# Substitutions in a minibinder against an Enterobacterales acetyltransferase

The binder covers a patch near the C-terminal end of an acetyltransferase from Enterobacterales, where a helix lies beside β-strands and their adjoining loops. Hydrophobic side chains occupy the middle of the patch, with charged and polar ones around them. The binder, a helical protein of 74 residues, meets this surface with its second and third helices and the loop between them.

Target sequence: MHQIEIRHGEPEDAIAIQQLYTHPDLYICTCQFPYPSVTMWKKRLIEFSEQNIPHFVASFDGQIAGHLALIIDNHPRRRHIVSFGIGVGAEFSGKGIGKALINTAIDYAFNWLAATRIELEVYADNERGLHLYKKLGFEVEGIRRNAAFREGKYCDVVMMAQLKNIE

Starting binder: SKTQEELEKELEALLAEFKEMVRTGNFTKEELEEIFDRVFDVIIALLVVGNPEEQREYLKIYREASAMYKKAMQ

Co-folded model of the target and the binder:
């Protein structure tokens, strides 16, 4: 029996979130750097609250296992577009944490923020991430070559998006 | 690893199998998902190696397959 609970993130979650990003599997597969700072995360989470940026933590059996922050463009011509950053702790992989967080983000964006488009970027060699996003309704829109730098080499980035179904 | 030509041949074969499954309706959701995952992987690999004109063609193929997949999974 497992239990995944989603709640809004708080600045006090900074230590737990920082701990997620100490693992190489996570900072290699995201845009985060090695040696994450608790102070940096606390400042970031406070800024989310001050800027009304929604962000969520997922707990697995009472432990914080993942974090997702929405990215909303303030420009009037682009405010229908949402993206997000997500990190799932390596020791919690395969437990549905990413799925739960992303589904929360999709519901929030489409049904509460009036978004009609959710977009993201993912490394072309992140097979697990690519398949997860495809399974959750995202479609490939293109590829940007050498769009990121990681472990001393340039990497290609796949662009994916989901458009709201309007009935 | 695989050449662009080898990937294109693989894509052609996978699409033929995928389209036959959709046409006949003889599939479980798991079977259709598995073959579409393979199509998806080959499309990603082709996007990485293709020139801009080829990338546009691969994306067109992908969009058609994705639309068929979504309809079949309803």
């Amino acid at each position: 029996m497992h239990q995944i609970e989603i709640r809004h993130g708080e600045p006090e979650d900074a230590i737990a979130i920082q701990q997620l990003y100490t693992h190489p599997d996570l900072y290699i597969c995201t845009c985060q750097f090695p040696y994450p700072s608790v102070t940096m995360w606390k400042k970031r989470l406070i800024e989310f609250s001050e800027q009304n940026i929604p962000h969520f933590v997922a707990s697995f059996d009472g432990q914080i296992a993942g974090h997702l922050a929405l990215i909303i463009d303030n420009h009037p011509r682009r405010r229908h577009i949402v993206s997000f950053g997500i990190g799932v702790g390596a020791e919690f992989s395969g437990k549905g944490i990413g799925k739960a967080l992303i589904n929360t983000a999709i519901d929030y964006a489409f049904n509460w923020l009036a978004a009609t488009r959710i977009e993201l970027e993912v490394y072309a060699d992140n097979e697990r991430g690519l398949h997860l996003y495809k399974k959750l309704g995202f479609e490939v829109e293109g590829i940007r070559r050498n769009a990121a730098f990681r472990e001393g080499k340039y990497c290609d980035v796949v662009m994916m998006a989901q458009l709201k179904n309007i009935e | 690893s695989k050449t662009q030509e080898e990937l294109e041949k693989e894509l052609e074969a996978l699409l033929a199998e995928f389209k036959e499954m959709v046409r006949t309706g003889n599939f479980t959701k798991e079977e259709l998902e598995e073959i579409f995952d393979r199509v998806f992987d080959v499309i990603i690999a082709l996007l990485v190696v293709g020139n801009p004109e080829e990338q546009r063609e691969y994306l067109k193929i992908y969009r058609e397959a994705s639309a068929m997949y979504k309809k079949a999974m309803q």

Nothing here comes from the bench: every structure is modelled, and every effect is judged from the computed interface. Each variant is built on, and compared with, the best design so far, called the current lead. Residues numbered above 100 belong to the target, and all others to the binder.

## Asp41Leu

The predicted outcome of Asp41Leu is a loss of binding to the target. Asp41, in helix 2, hydrogen-bonds to the target's His131 but also sits near the like-charged Glu127. Leucine removes that repulsion and rests against Glu127, yet it cannot form the hydrogen bond, and the binder's Phe40 loses touch with His131 too. Holding the histidine seems to be worth more than relieving the charge clash. The starting design remains the lead.

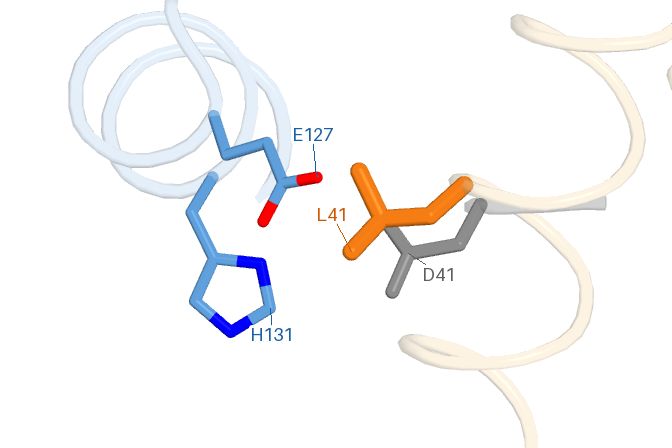
Asp41Leu beside Glu127 and His131, with the old side chain in gray, the new one in orange and target residues in blue. Dashes in these pictures mark polar contacts in a single prediction; the description keeps to bonds found in a majority of the models.

## Phe36Met and Asn51His

Together, Phe36Met and Asn51His reduce predicted affinity for the target. Phe36, in helix 2, lies against the target's Lys134, which methionine only grazes. In the loop, histidine at 51 is as marginal to Arg145 as asparagine was. Further away, the binder's Tyr62 loses its packing on Glu139 and its hydrogen bond to the Val140 backbone. A flat ring may support the lysine's long carbon chain better than flexible methionine does, but the effects of the two substitutions cannot be separated.

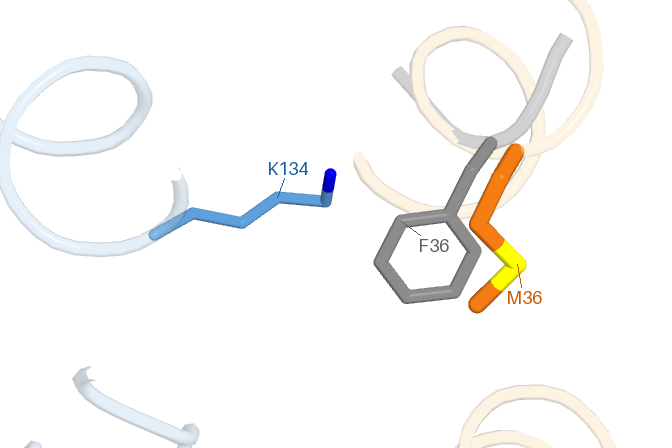
Phe36Met, shown with the target's Lys134.

## Asn51Ser

Grafting Asn51Ser onto the current lead leaves its modelled grip on the target essentially unchanged. Both small polar side chains merely brush the target's Arg145 from the loop, so there is probably little to gain or lose. The substitution is not kept.

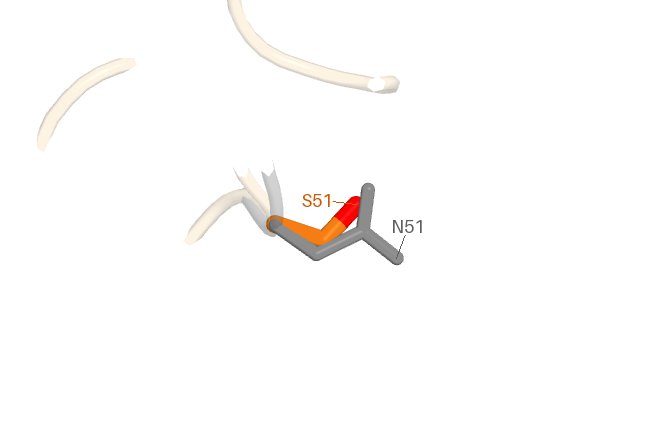
Asn51Ser, with no target residue near enough to be drawn.

## Val48Glu

Val48Glu brings no real change in predicted binding. Val48, at the end of helix 2, packs against the target's Ile143 and makes a backbone hydrogen bond with Arg145. Glutamate preserves both, although its charge comes close to Asp156, and the binder's Ile44 trades contact with Leu130 for Val140. A main-chain bond can survive a change of side chain, which may explain the tolerance. The lead stays the same.

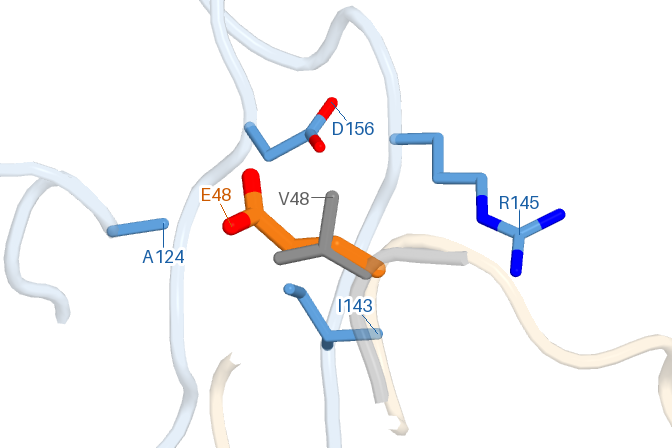
Val48Glu among the target's Ala124, Ile143, Arg145 and Asp156.

## Phe40Glu

The Phe40Glu substitution sharply reduces predicted affinity. Phe40 sits in the middle of helix 2's binding face, against the target's Leu130, His131, Lys134, Val140 and Met160, spanning helix and strands. With glutamate, no reliable bound structure emerges. The likely reason is that a large hydrophobic anchor has been exchanged for a charge that is costly to bury.

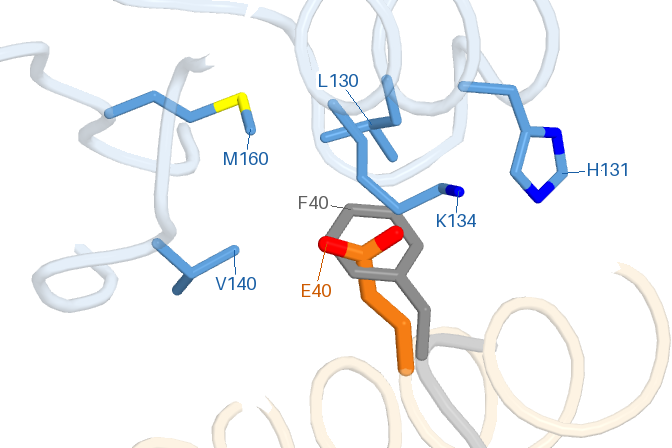
Phe40Glu with the target's Leu130, His131, Lys134, Val140 and Met160.

## Arg23Lys

Adding Arg23Lys to the current lead leaves its computed hold on the target about the same. Position 23 is in helix 1, and neither residue makes a lasting contact with the target. A neutral result fits a charge-preserving swap away from the interface, and it is not carried forward.

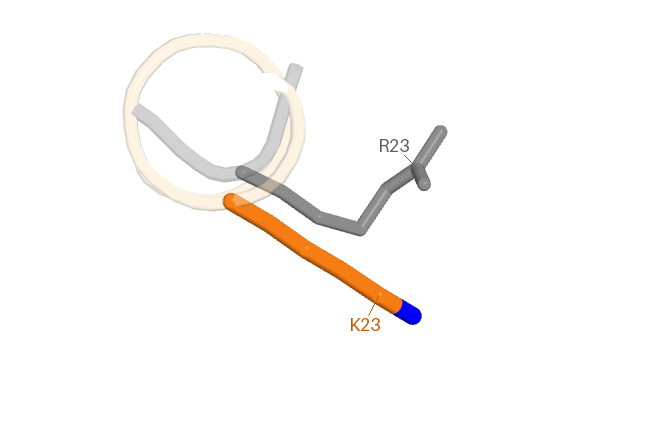
Arg23Lys, which has no target residue close enough to show.

## Glu33Arg

The outcome of Glu33Arg is a loss of predicted binding. Glu33, early in helix 2, only just reaches the target's Lys135, and arginine finds no stable partner. So faint a contact explains little, though reversing the charge near Lys134 and Lys135 could turn a longer-range attraction into repulsion.

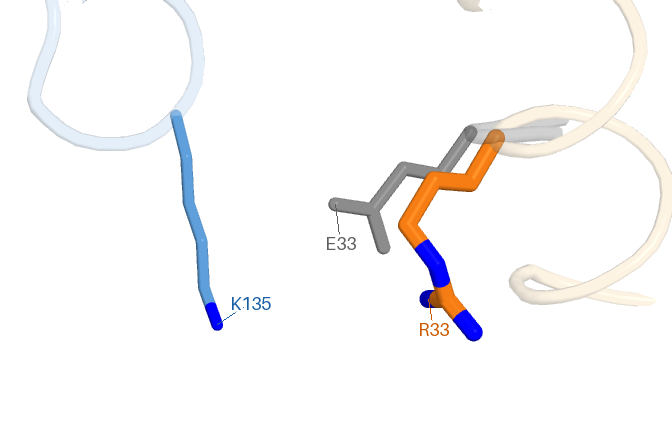
Glu33Arg near the target's Lys135.

## Asp41His and Leu47Arg

The combination of Asp41His and Leu47Arg greatly reduces predicted affinity. In the lead, Asp41 hydrogen-bonds to the target's His131, while Leu47, further along helix 2, packs on Ile143 and makes a backbone hydrogen bond with Arg145. The variant cannot be placed on the target with confidence. Arginine is a plausible misfit against a hydrophobic strand residue, and histidine may disturb the bond to His131, but either or both could be responsible.

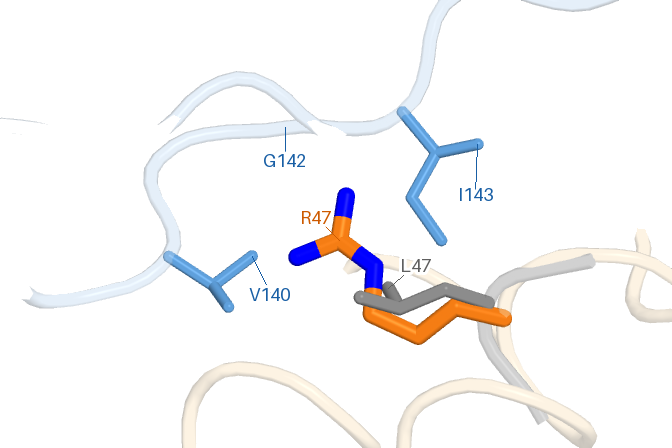
Leu47Arg beside the target's Val140, Gly142 and Ile143.

## Val48Ile and Tyr62Asp

Grafting Val48Ile and Tyr62Asp onto the current lead improves its predicted grip on the target. Ile48 keeps the backbone hydrogen bond with the target's Arg145 but gives up valine's packing on Ile143. In helix 3, Tyr62 lay against Glu139 and Val140 and hydrogen-bonded to the Val140 backbone, whereas Asp62 forms a salt bridge with Lys134.

The neighbors rearrange as well. The binder's Asp37 moves its salt bridge from Lys134 to Lys135, Glu33 engages Lys135, and Leu59 settles on Val140, while Phe40 loses His131 and Met160. Giving each lysine its own acidic partners could account for the gain, although neither substitution is tested alone. Both are carried forward in the new lead.

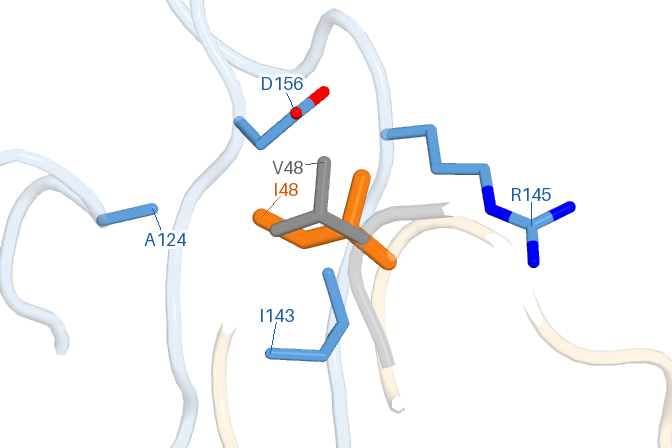
Val48Ile with the target's Ala124, Ile143, Arg145 and Asp156.

## Asp37Ala

For Asp37Ala, the computed outcome is a loss of binding. Asp37, in helix 2, now packs on the target's His131 and forms a salt bridge with Lys135. Alanine has no charge and scarcely reaches the histidine. Glu33 also stops packing on Lys135, and although Phe40 regains His131, that does not compensate. A methyl group appears to offer too little to this part of the target helix.

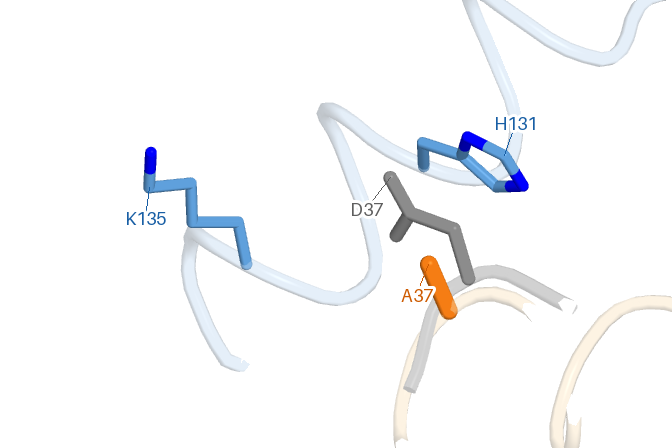
Asp37Ala facing the target's His131 and Lys135.

## Glu33Tyr and Ile44Trp

Paired, Glu33Tyr and Ile44Trp reduce predicted affinity by a wide margin. In the lead, Glu33 forms a salt bridge with the target's Lys135, and Ile44, one helical turn beyond Phe40, rests on Val158. No trustworthy complex is obtained for the variant. Tyrosine cannot make the salt bridge and tryptophan may be too bulky for the center of the interface, but their shares of the loss are unknown.

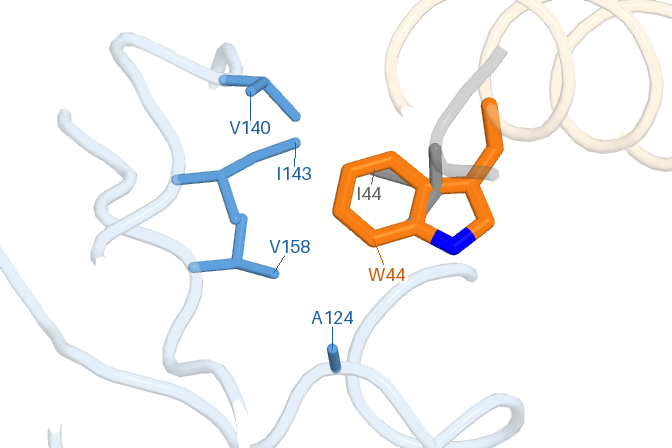
Ile44Trp among the target's Ala124, Val140, Ile143 and Val158.

## Asp41Thr and Leu59Trp

Putting Asp41Thr and Leu59Trp into the current lead greatly loosens its modelled grip. Threonine retains the hydrogen bond to the target's His131 and packs on Glu127 without a charge clash. In helix 3, Leu59 touches Val140, while tryptophan spreads over Val140, Glu141 and Gly142. Asp37 also gains a backbone hydrogen bond with His131, and Ile48 reaches Asp156. These contacts look favorable and do not explain the drop, a reminder that touching more of the target need not mean fitting it better.

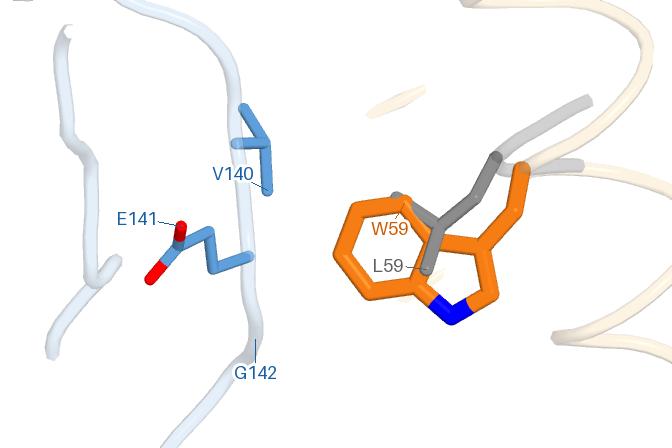
Leu59Trp over the target's Val140, Glu141 and Gly142.

## Leu47Ser and Tyr69Phe

The outcome of Leu47Ser with Tyr69Phe is weaker predicted binding. Serine still touches the target's Ile143 and restores a backbone hydrogen bond with Arg145, but it offers much less hydrophobic surface than leucine. In helix 3, Tyr69 grazes Lys135, and phenylalanine makes no consistent contact. Phe40 regains His131, while Glu33 loses its salt bridge with Lys135. Thinner packing at 47 or weaker engagement of the lysine could each contribute.

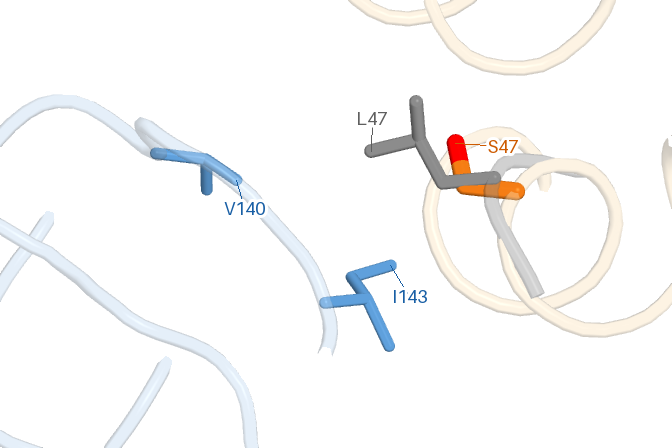
Leu47Ser next to the target's Val140 and Ile143.

## Asp37Phe

The Asp37Phe substitution enhances predicted affinity for the target. Aspartate packed on the target's His131 and paired with Lys135, whereas phenylalanine lies against His131, Lys134 and Lys135 together. Phe40 recovers His131 and Leu59 adds Glu141, although Glu33 lets go of Lys135.

Lysine is charged only at its tip, and both its carbon chain and a histidine ring make good surfaces for an aromatic side chain. That packing apparently outweighs the lost salt bridges. It also fits the alanine result, where the charge went and nothing replaced it. This variant becomes the current lead.

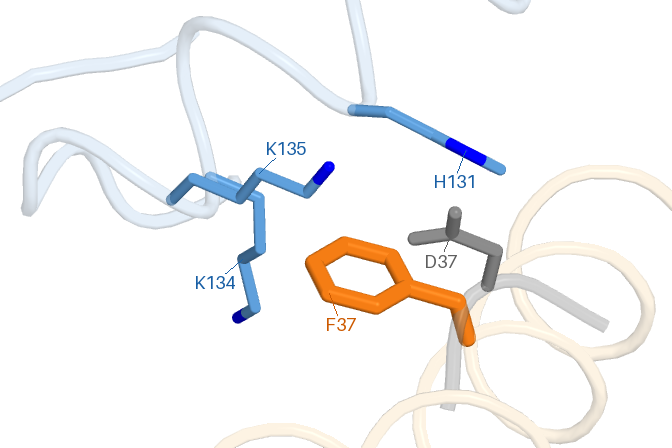
Asp37Phe against the target's His131, Lys134 and Lys135.

## Phe37Asp and Asn51Lys

Grafting Phe37Asp and Asn51Lys onto the current lead loosens its predicted hold. Aspartate keeps contact with the target's His131 and, along with Glu33, again forms a salt bridge with Lys135, but the ring's packing across the lysines is gone. Neither asparagine nor lysine at loop position 51 holds a contact with the target. Since Asp37Phe helps on its own, its reversal is the likelier cause, though a cost from Lys51 is not excluded.

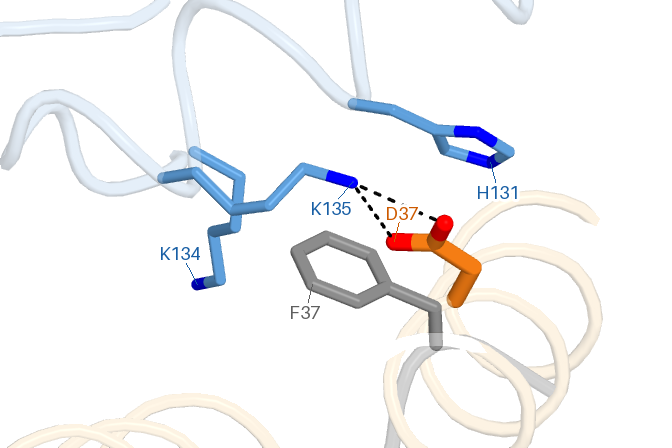
Phe37Asp with the target's His131, Lys134 and Lys135.

## Phe36Asn and Leu59Trp

The predicted outcome of Phe36Asn with Leu59Trp is a large loss of binding. Asparagine hardly reaches the target's Lys134, which Phe36 packed against. Tryptophan adds Gly142 to leucine's contacts with Val140 and Glu141. Ile44 picks up Val140 and Ile48 picks up Asp156, but Phe37 leaves Lys135 and Asp62 loses its salt bridge with Lys134.

Both variants containing Trp59 fare much worse, which suggests that its bulk may shift the binder on the strand. Each includes another substitution, however, so the case is unproven.

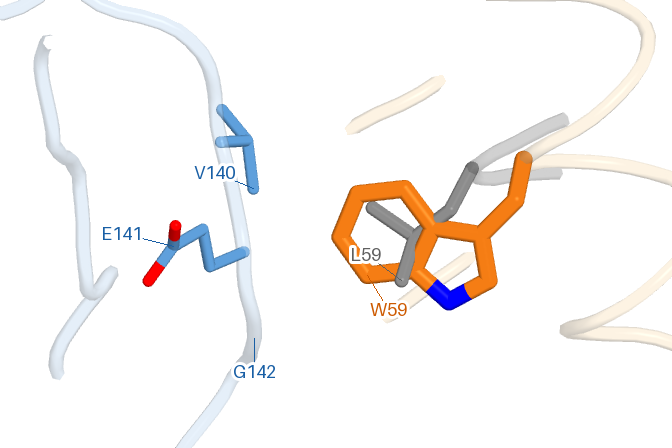
Leu59Trp alongside the target's Val140, Glu141 and Gly142.

## Asp41Leu in the Phe37 background

Asp41Leu reduces predicted affinity in this background too. Leucine again exchanges the hydrogen bond to the target's His131 for packing on Glu127. Phe40 loses His131, and Phe37 shifts from the lysines toward Leu130. Glu33 picks up a hydrogen bond to His131 and a salt bridge with Lys135 without making up the difference. The same result in two backgrounds suggests that Asp41 helps to position helix 2 against the histidine.

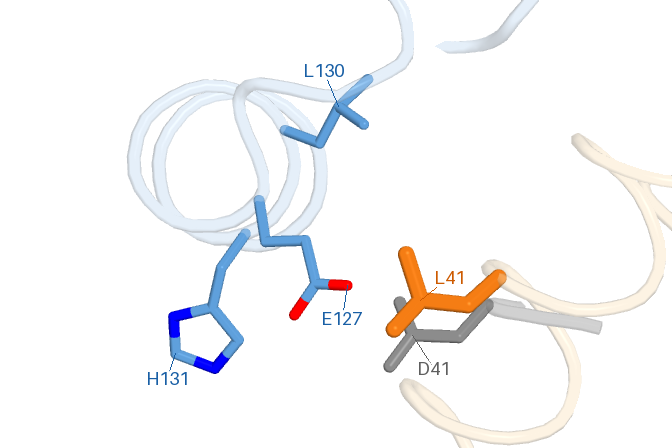
Asp41Leu near the target's Glu127, Leu130 and His131.

## What the target wants from a binder

The best design overall carries Asp37Phe, Val48Ile and Tyr62Asp. It is predicted to bind better than the starting design, and its interface is modelled with confidence.

Final binder: SKTQEELEKELEALLAEFKEMVRTGNFTKEELEEIFFRVFDVIIALLIVGNPEEQREYLKIDREASAMYKKAMQ

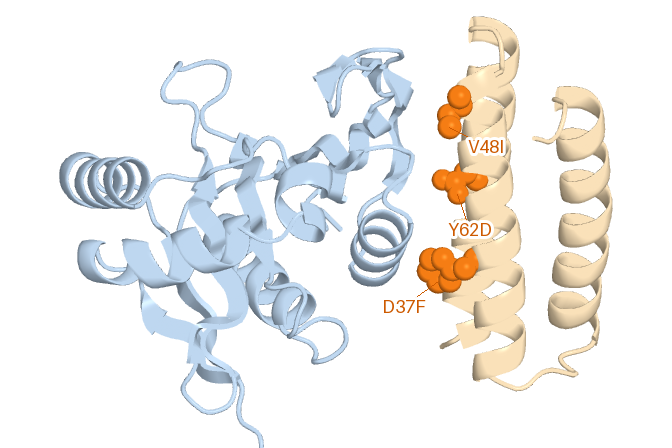
The final complex, with the target in pale blue, the binder in pale orange and the side chains that differ from the start as orange spheres.

The predictions favor aromatic packing against the target's helix. Phe40 is the central anchor, on Leu130, His131, Lys134 and Val140. Phe37 covers His131 and both lysines, doing better than aspartate, which in turn does better than alanine, and Phe36 flanks Lys134. Beside these rings, the hydrogen-bonding Asp41 is preferred to leucine despite the nearby Glu127.

Along the strands, the favored designs keep medium-sized aliphatic side chains: Ile44 on Val158, Leu47 on Ile143, and Leu59 on Val140 and Glu141. The evidence for these is less direct, since each is changed only as part of a pair. Ile48 and Gly50 hold Arg145 through backbone hydrogen bonds, and position 48 tolerates quite different side chains. Helix 3 supplies polar partners, with Asp62 and Ser66 meeting Lys134 and Lys70 pairing with Glu139. Conservative changes at 23 and 51 make little difference.

The predictions argue most clearly against a negative charge at 40, leucine at 41, alanine at 37 and arginine at 33. With less certainty, they also disfavor tryptophan at 44 or 59, polar or charged residues at 47, and removing the ring at 36.